Nanobody designs against 6-O-methylguanine-DNA methyltransferase

The target is 6-O-methylguanine-DNA methyltransferase from Saccharomycetales, possibly a single domain of it.

Target sequence: MNLDDEKKAFHYAVYDTVSRIPHGNVTTYGHIAYLIGRPQNSRQVGSSLKHLRYIRERLNQEGAGLGEVPWWRVVNSAGIISPRNFGEFEQATLLRGEGVVVSERHKMDLEQYGWFPDDVE

Starting nanobody, numbered sequentially along the chain: QVKLEESGGGLVQAGRSLRLSCAASEHLSSLLLMGWFRQAPGKERESVAVISGTGDATSYADSVKGRFTISRDNAKKTLYLQMNSLKPEDTAVYYCAARSSGSPEFDSWGQGTQVTVSS

Predicted structure:
């Protein structure tokens, strides 16, 4: 097994798991990492989502069949949209469009909107 | 890839209004987000206003809240920025941008339109 196959499997697991977050809910980078069996890799989950467009296209060229991945439903452990990397207005707008109350400081109530299952089928 | 073309910029006196338009090559509802950005000389490009593809949600920079309104006309495939109570600080090149479904960043940009607000 070459290293490209392991990297592709990681990215596929991230995108597949993020795709299961229900409309109007959020989860954290750490919880996605937990669900895919890589609990120490929350930073790598963030990086995978940052490069979503490119990586999803590569995976789909090989038949992964990934649809739209709702990357905006993933926030940090404090319930805050991740810091300053161009997308804070955009992520806030998408979440608000799903009925999530997002404060002016880009914080939301994880007790109300959080999705934290123990596993995904 | 959507093509975007801004119009409506110009020279305007402080306190007056201006309306920017952005014509898109695709139906606006096929895009995840659209927005207006601006860049003043010597400054970094900043977000001004963003609207969702369905038009149901908007977000504004603090510096323009209450003065600027983003809107769209789906039949004309056009995004608008209504800029009221203009200030010299609003002087910048204004860019229209769009984010395709599935993209984590704005991936389509217009060429920009200059807005100059004289005191």
């Amino acid at each position: 097994m070459n290293l490209d196959d392991e990297k592709k499997a990681f990215h596929y697991a991230v995108y597949d798991t993020v795709s299961r977050i229900p409309h109007g809910n959020v989860t954290t980078y750490g919880h996605i990492a937990y669900l895919i069996g890589r609990p120490q890799n929350s930073r790598q989950v963030g990086s995978s989502l940052k490069h979503l467009r490119y990586i999803r296209e590569r995976l789909n060229q090989e038949g992964a069949g990934l649809g739209e991945v709702p990357w905006w439903r993933v926030v940090n452990s404090a319930g805050i949209i991740s810091p300053r990397n161009f997308g804070e207005f955009e992520q806030a707008t998408l979440l608000r469009g799903e009925g999530v109350v997002v404060s002016e400081r880009h914080k939301m109530d994880l007790e109300q909107y959080g999705w934290f299952p123990d596993d995904v089928e | 890839q959507v093509k975007l073309e801004e119009s409506g910029g110009g020279l305007v006196q402080a306190g007056r209004s201006l309306r920017l338009s952005c014509a898109a090559s695709e139906h606006l509802s096929s895009l995840l987000l659209m927005g207006w950005f601006r860049q003043a000389p010597g400054k970094e490009r900043e977000s001004v206003a963003v609207i969702s593809g369905t038009g149901d949600a908007t977000s504004y920079a603090d510096s323009v809240k209450g003065r600027f309104t983003i809107s769209r006309d789906n039949a004309k495939k056009t995004l608008y920025l209504q800029m009221n109570s203009l200030k010299p600080e609003d002087t910048a090149v204004y860019y229209c941008a769009a984010r395709s479904s599935g993209s984590p960043e704005f991936d389509s940009w217009g060429q920009g339109t200059q807005v100059t607000v004289s005191s």

Every effect comes from comparing models of the complex, so structures and outcomes alike are computed, not measured.

Design 1. F106Y replaces the nanobody's Phe106, a CDR3 residue that packs against Glu90 on a target helix. It would seem that F106Y leaves predicted affinity higher than at the start. Tyr106 keeps the packing and adds a hydrogen bond to Glu90, probably the source of the gain, since a hydroxyl suits a carboxylate. Elsewhere in CDR3, Arg99 trades contact with the target's Trp71 for a hydrogen bond to its Phe86 backbone, while Gly102 and Pro104 pick up Trp71. This becomes the best design so far.

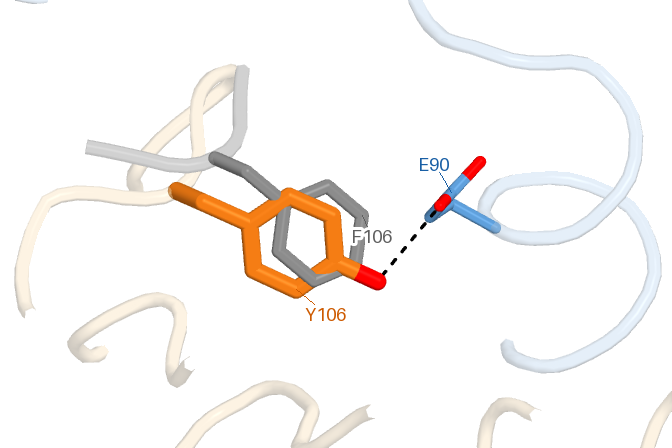
F106Y beside Glu90, with the old side chain in gray, the new one in orange and the target in blue. Here and below, any dashes link polar atoms that lie close in one sampled model; some don't hold up in repeat predictions, and the text doesn't count them.

Design 2. S101R/P104S changes two CDR3 residues. Ser101 hydrogen-bonds to the target's Glu68, and Pro104 rests against its Leu52, Arg53, Trp71 and Phe86. In this variant, the modeled interaction is greatly strengthened. Arg101 packs on Glu68 and forms a salt bridge with it. Ser104 keeps all the proline's packing partners except Arg53 and hydrogen-bonds to the target backbone at Leu49 and Lys50, which proline, having no donor, cannot do. Nanobody Ser103 now leans on Arg53, while Glu105 loses a salt bridge to it and Gly102 loses its bond to Trp71. Either substitution could account for the gain, and both are carried forward.

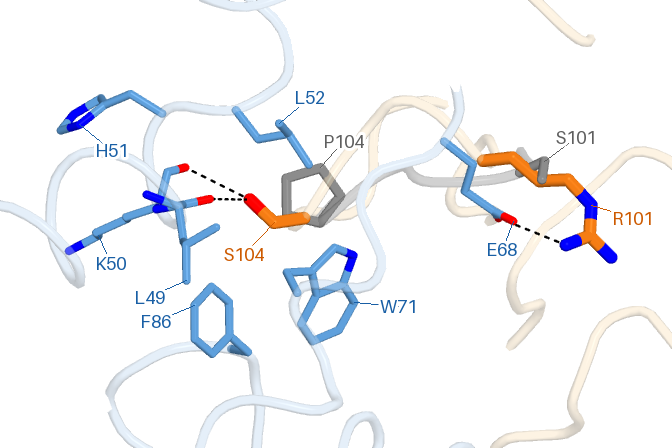
S101R/P104S with target residues including Leu49, Lys50, Leu52, Glu68, Trp71 and Phe86.

Design 3. What is modeled here is V50L/D107G. Val50 in CDR2 packs against the target's Phe89, Glu90 and Thr93, and Asp107 in CDR3 packs and forms a salt bridge with its Arg53. The pair appears to impair predicted binding severely. Leu50 loses Thr93, Gly107 only grazes Arg53, and framework Ala61 comes away from Phe89. The missing charge pair is a plausible cause, though this design cannot separate the two substitutions. Design 2 stays the best so far.

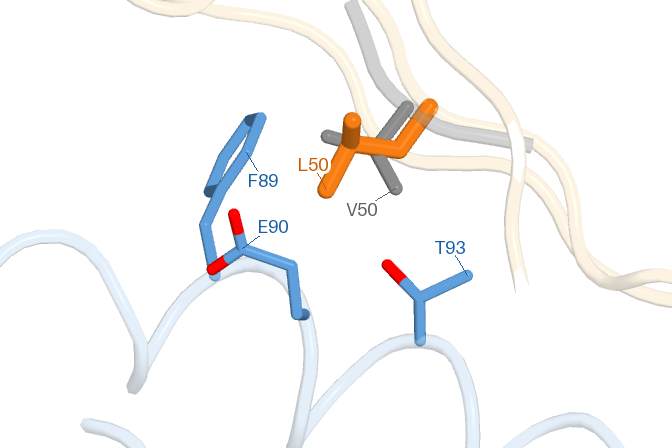
The V50L substitution of this pair, with the target's Phe89, Glu90 and Thr93.

Design 4. R101Y puts an aromatic ring in place of the CDR3 arginine that packs and pairs with Glu68 in a target loop. The models suggest that it leaves affinity much lower. Tyr101 still packs on Glu68 but forms no salt bridge, and nanobody Arg99 also loses its salt bridge to the target's Glu90. Position 101 seems to need positive charge more than bulk, and the arginine stays.

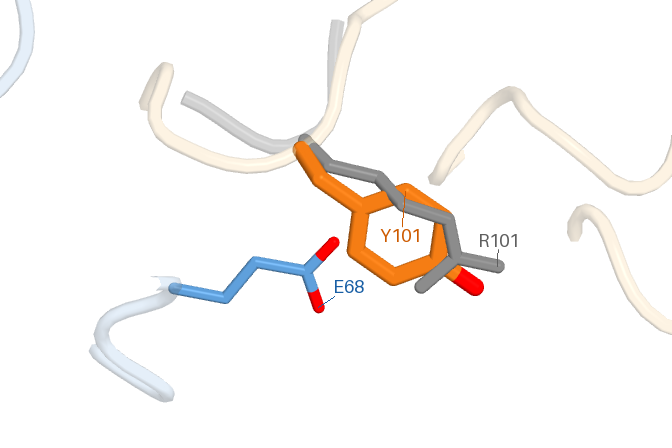
R101Y next to the target's Glu68.

Design 5. T54D alters Thr54 in CDR2, which has no consistent contact with the target. In the T54D variant, the predicted interaction is preserved. Asp54 finds no stable partner either, so its charge presumably has little to act on. The substitution is not kept.

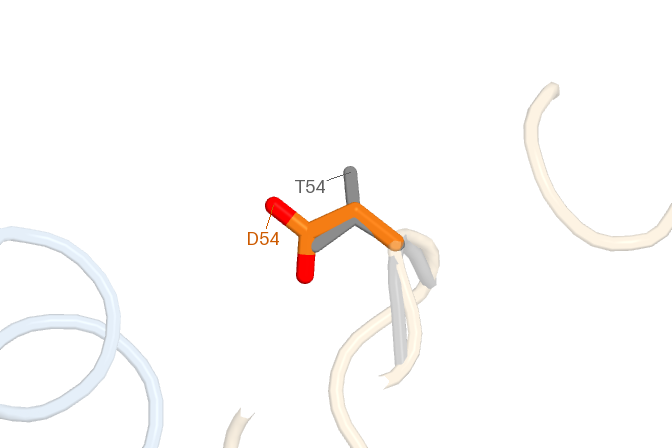
T54D, with no target residue close enough to be drawn.

Design 6. R101Q/D107E changes the CDR3 residues that form salt bridges with the target's Glu68 and Arg53, respectively. As modeled, it appears to impair binding heavily. Both new side chains pack against the same partners, but neither forms a salt bridge, and nanobody Ser103 slips off Arg53. Glutamine lacks the charge, while glutamate keeps it but may be too long to place it well. The cost cannot be divided between them, and neither is kept.

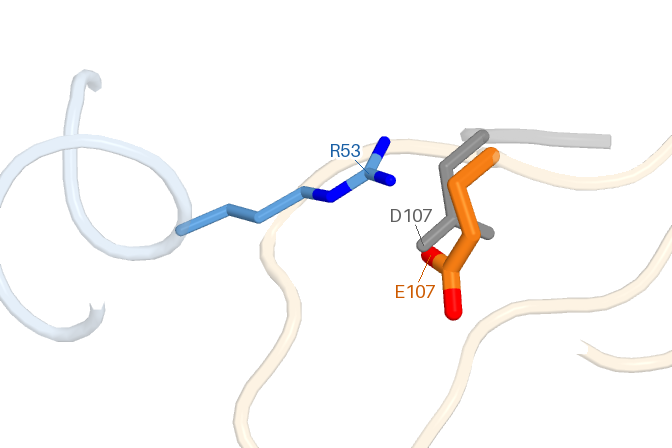
The D107E substitution of this pair, with the target's Arg53.

Design 7. L33S replaces Leu33 in CDR1, which lies against Glu90 and Leu94 on a target helix. It would seem that L33S leaves predicted affinity far lower. The models give no reliable pose, so new contacts cannot be described. A small polar side chain probably cannot replace the nonpolar cover that leucine gives this helix. Leu33 is retained.

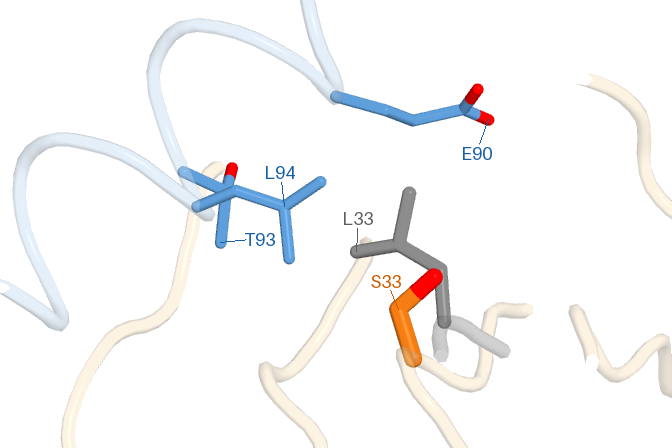
L33S with the target's Glu90, Thr93 and Leu94.

Design 8. S104M replaces the CDR3 serine that hydrogen-bonds to the target backbone at Leu49 and Lys50 and packs on Leu52, Trp71 and Phe86. In the S104M variant, the computed interaction is sharply weakened. Met104 keeps the packing but loses the hydrogen bonds. Neighboring Ser103 loses its hold on the target's Arg53 and Trp71, and Arg99 loses its salt bridge to Glu90. A long nonpolar side chain likely leaves the backbone groups unsatisfied and unsettles the loop. Design 2 remains the best so far.

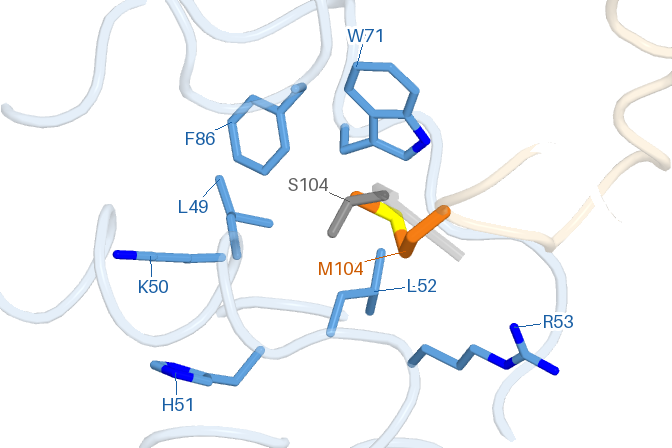
S104M among target residues including Leu49, Lys50, Leu52, Trp71 and Phe86.

Design 9. The substitution modeled here is R99I. Arg99 in CDR3 hydrogen-bonds to the target's Phe86 backbone, and both packs and forms a salt bridge with its Glu90. The change appears to enhance predicted binding greatly. Ile99 only brushes Glu90 and no new contacts appear, so the contacts do not explain the result. Possibly arginine is costly to bury here, or isoleucine supports the loop better. R99I joins the three earlier substitutions in the best design so far.

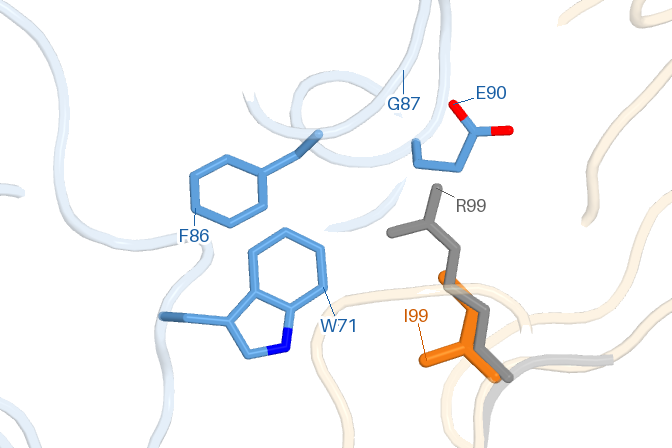
R99I with the target's Trp71, Phe86, Gly87 and Glu90.

Design 10. L32P replaces Leu32 in CDR1, which sits against the target's Trp71, Trp72 and Leu94. The computed affinity comes out much lower. Pro32 loses both tryptophans and makes only glancing contact with Glu68 and Leu94. It probably lacks the reach to fill this hydrophobic patch, and may also distort CDR1. The leucine stays.

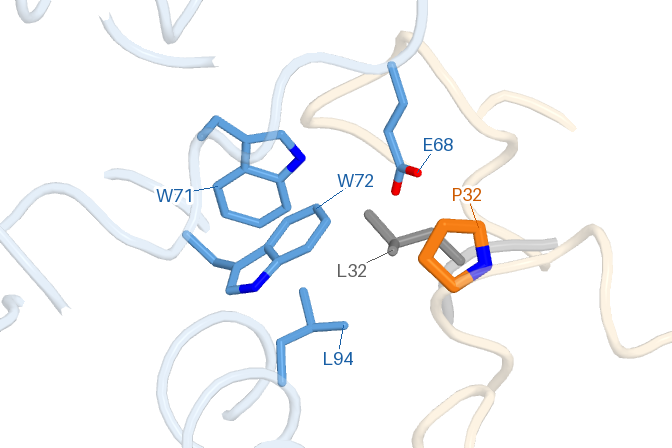
L32P with the target's Glu68, Trp71, Trp72 and Leu94.

Design 11. G102E adds an acidic side chain at Gly102 in CDR3, which skims the target's Leu52, Arg53 and Arg56. In the G102E variant, the predicted interaction is essentially preserved. Glu102 forms a salt bridge with Arg53, and nanobody Ser100 gains a hydrogen bond to the same arginine. These may add little because Arg53 already pairs with the nanobody's Asp107. The substitution is not carried forward.

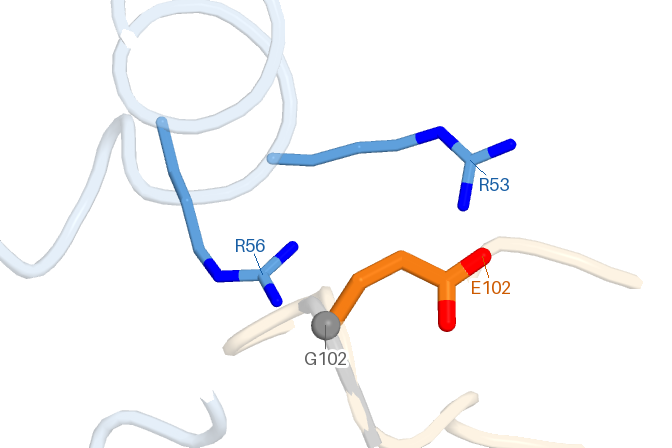
G102E near the target's Arg53 and Arg56.

Design 12. S104I returns to the CDR3 serine that bonds to the target's Leu49 and Lys50 backbone and packs on Leu52, Trp71 and Phe86. As modeled, it appears to impair binding. Ile104 keeps the packing and extends it to Lys50, but the hydrogen bonds are gone. As with methionine, nonpolar contact seems a poor exchange for them, although the predicted penalty is milder here. Ser104 is retained.

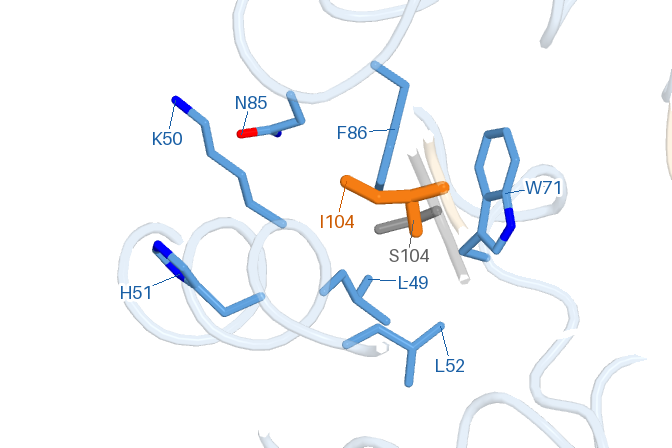
S104I among target residues including Leu49, Lys50, Leu52, Trp71 and Phe86.

Design 13. L32G/S103G removes two side chains. Leu32 in CDR1 packs against the target's Trp71, Trp72 and Leu94, while Ser103 in CDR3 packs on Arg53 and makes a backbone hydrogen bond to Trp71. It would seem that the pair leaves predicted affinity far lower. Gly32 has no lasting contact, and Gly103 keeps only the backbone bond. Nanobody Glu105 moves onto Arg53, but Arg101 loses its salt bridge, Ser104 its bond to Leu49, and Ala57 its contact with Thr93. Emptying position 32 fits the result for L32P, though added flexibility in CDR3 may contribute. Design 9 stays the best so far.

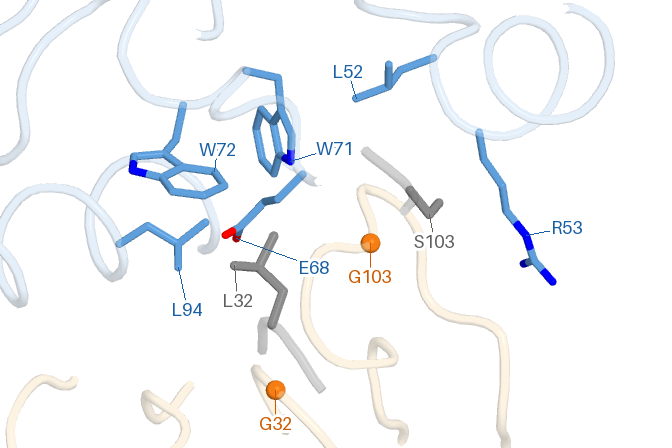
L32G/S103G with the target's Leu52, Arg53, Glu68, Trp71, Trp72 and Leu94.

Design 14. V50L, this time alone, enlarges the CDR2 valine that packs on the target's Phe89 and Thr93. In this variant, the modeled interaction is preserved. Leu50 keeps both contacts and adds Glu90, perhaps offsetting losses elsewhere: the nanobody's Ser59, Ala61 and Ser104 let go of the target's Arg96, Phe89 and Leu52, respectively. This points to D107G as the main problem in design 3, although that design still had Arg99. Val50 stays.

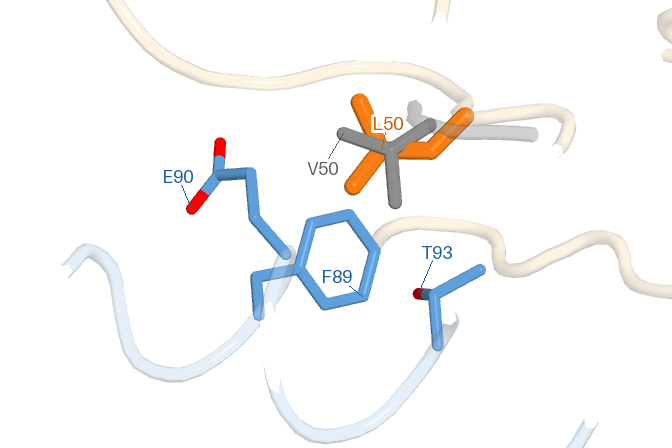
V50L with the target's Phe89, Glu90 and Thr93.

Design 15. What is modeled here is S104N, a larger polar residue in place of the CDR3 serine bonded to the target's Leu49 and Lys50 backbone. It appears to leave predicted binding about unchanged. Asn104 keeps those bonds and the packing, and also reaches the Arg53 backbone. Nanobody Glu105 gains contact with Arg53, while Ser59 loses its bond to Arg96. Set beside methionine and isoleucine, this suggests that hydrogen bonding matters more here than size alone. The substitution is not kept.

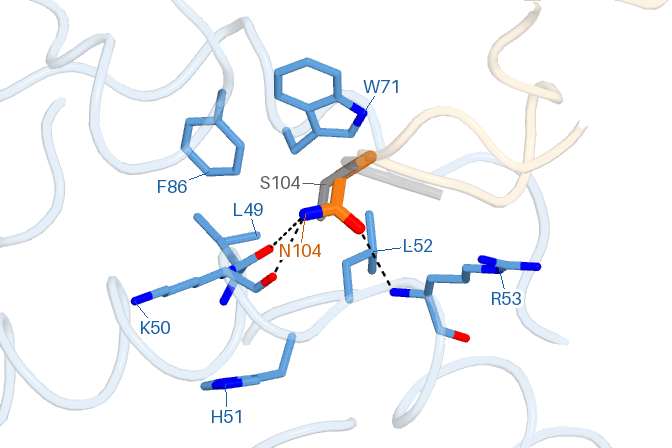
S104N among target residues including Leu49, Lys50, Leu52, Arg53, Trp71 and Phe86.

Design 16. S52A/E105D changes Ser52 in CDR2, which grazes the target's Thr93 and Leu94, and Glu105 in CDR3, which grazes its Lys50. It would seem that predicted affinity stays where it was. Ala52 makes the same faint contacts, and Asp105 has no regular partner. Both positions probably contribute little, and neither substitution is kept.

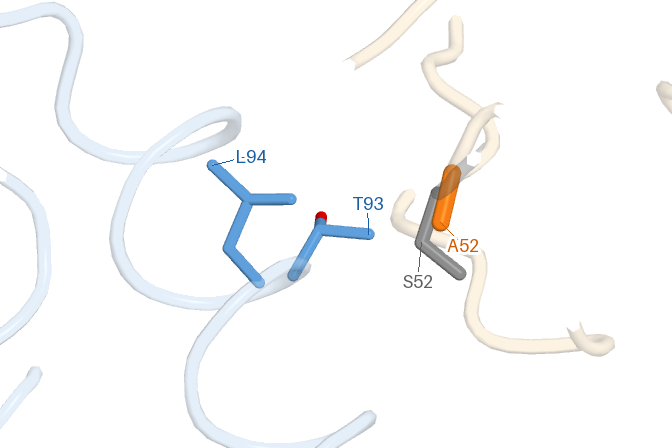
The S52A substitution of this pair, with the target's Thr93 and Leu94.

Design 17. I51L swaps Ile51 in CDR2, which has no persistent target contact, for its isomer. In the I51L variant, the computed interaction is preserved. Leu51 does not engage the target either, as might be expected of so conservative a change. Ile51 stays.

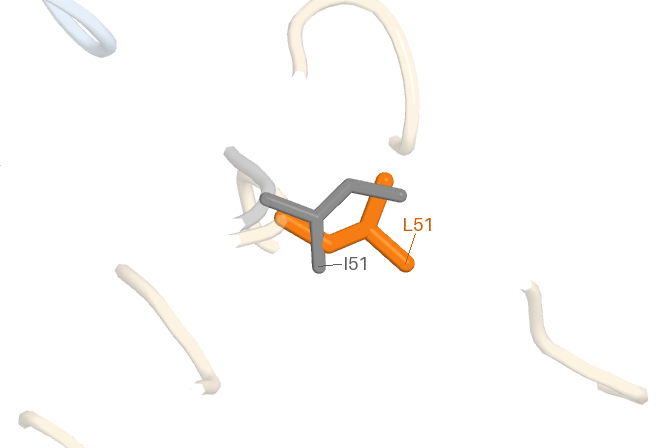
I51L, with no target residue near enough to be drawn.

The best design overall is design 9, carrying R99I/S101R/P104S/F106Y. Its interface is modeled with confidence, and it is predicted to bind far better than the starting nanobody.

Final sequence: QVKLEESGGGLVQAGRSLRLSCAASEHLSSLLLMGWFRQAPGKERESVAVISGTGDATSYADSVKGRFTISRDNAKKTLYLQMNSLKPEDTAVYYCAAISRGSSEYDSWGQGTQVTVSS

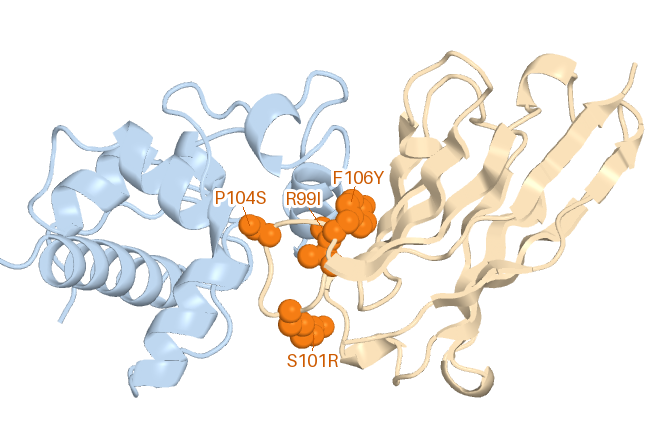
The final complex, with the target in pale blue, the nanobody in pale orange and the side chains that differ from the start as orange spheres.

Against this target, the predictions favor hydrophobic packing from CDR1 and well-placed polar groups in CDR3. Leucines at nanobody positions 32 and 33 cover the target's Trp71, Trp72, Leu94 and Glu90. In CDR3, the models favor arginine at 101 for the target's Glu68, serine or asparagine at 104 for its Leu49 and Lys50 backbone, and tyrosine at 106 for its Glu90. Aspartate at 107 also seems important for Arg53, though it is only changed in pairs. Isoleucine is preferred to arginine at 99, for reasons the contacts do not reveal.

The nanobody's Ser47, Val50, Ala57, Ser59 and Ala61 complete the interface around the target's Phe89, Thr93 and Arg96. Nanobody positions 50, 51, 52, 54, 102 and 105 tolerate the substitutions tried, without predicted gain. The models argue against shrinking the CDR1 leucines, removing the charge at 101 or placing a nonpolar side chain at 104, and they show that an extra salt bridge need not raise predicted affinity.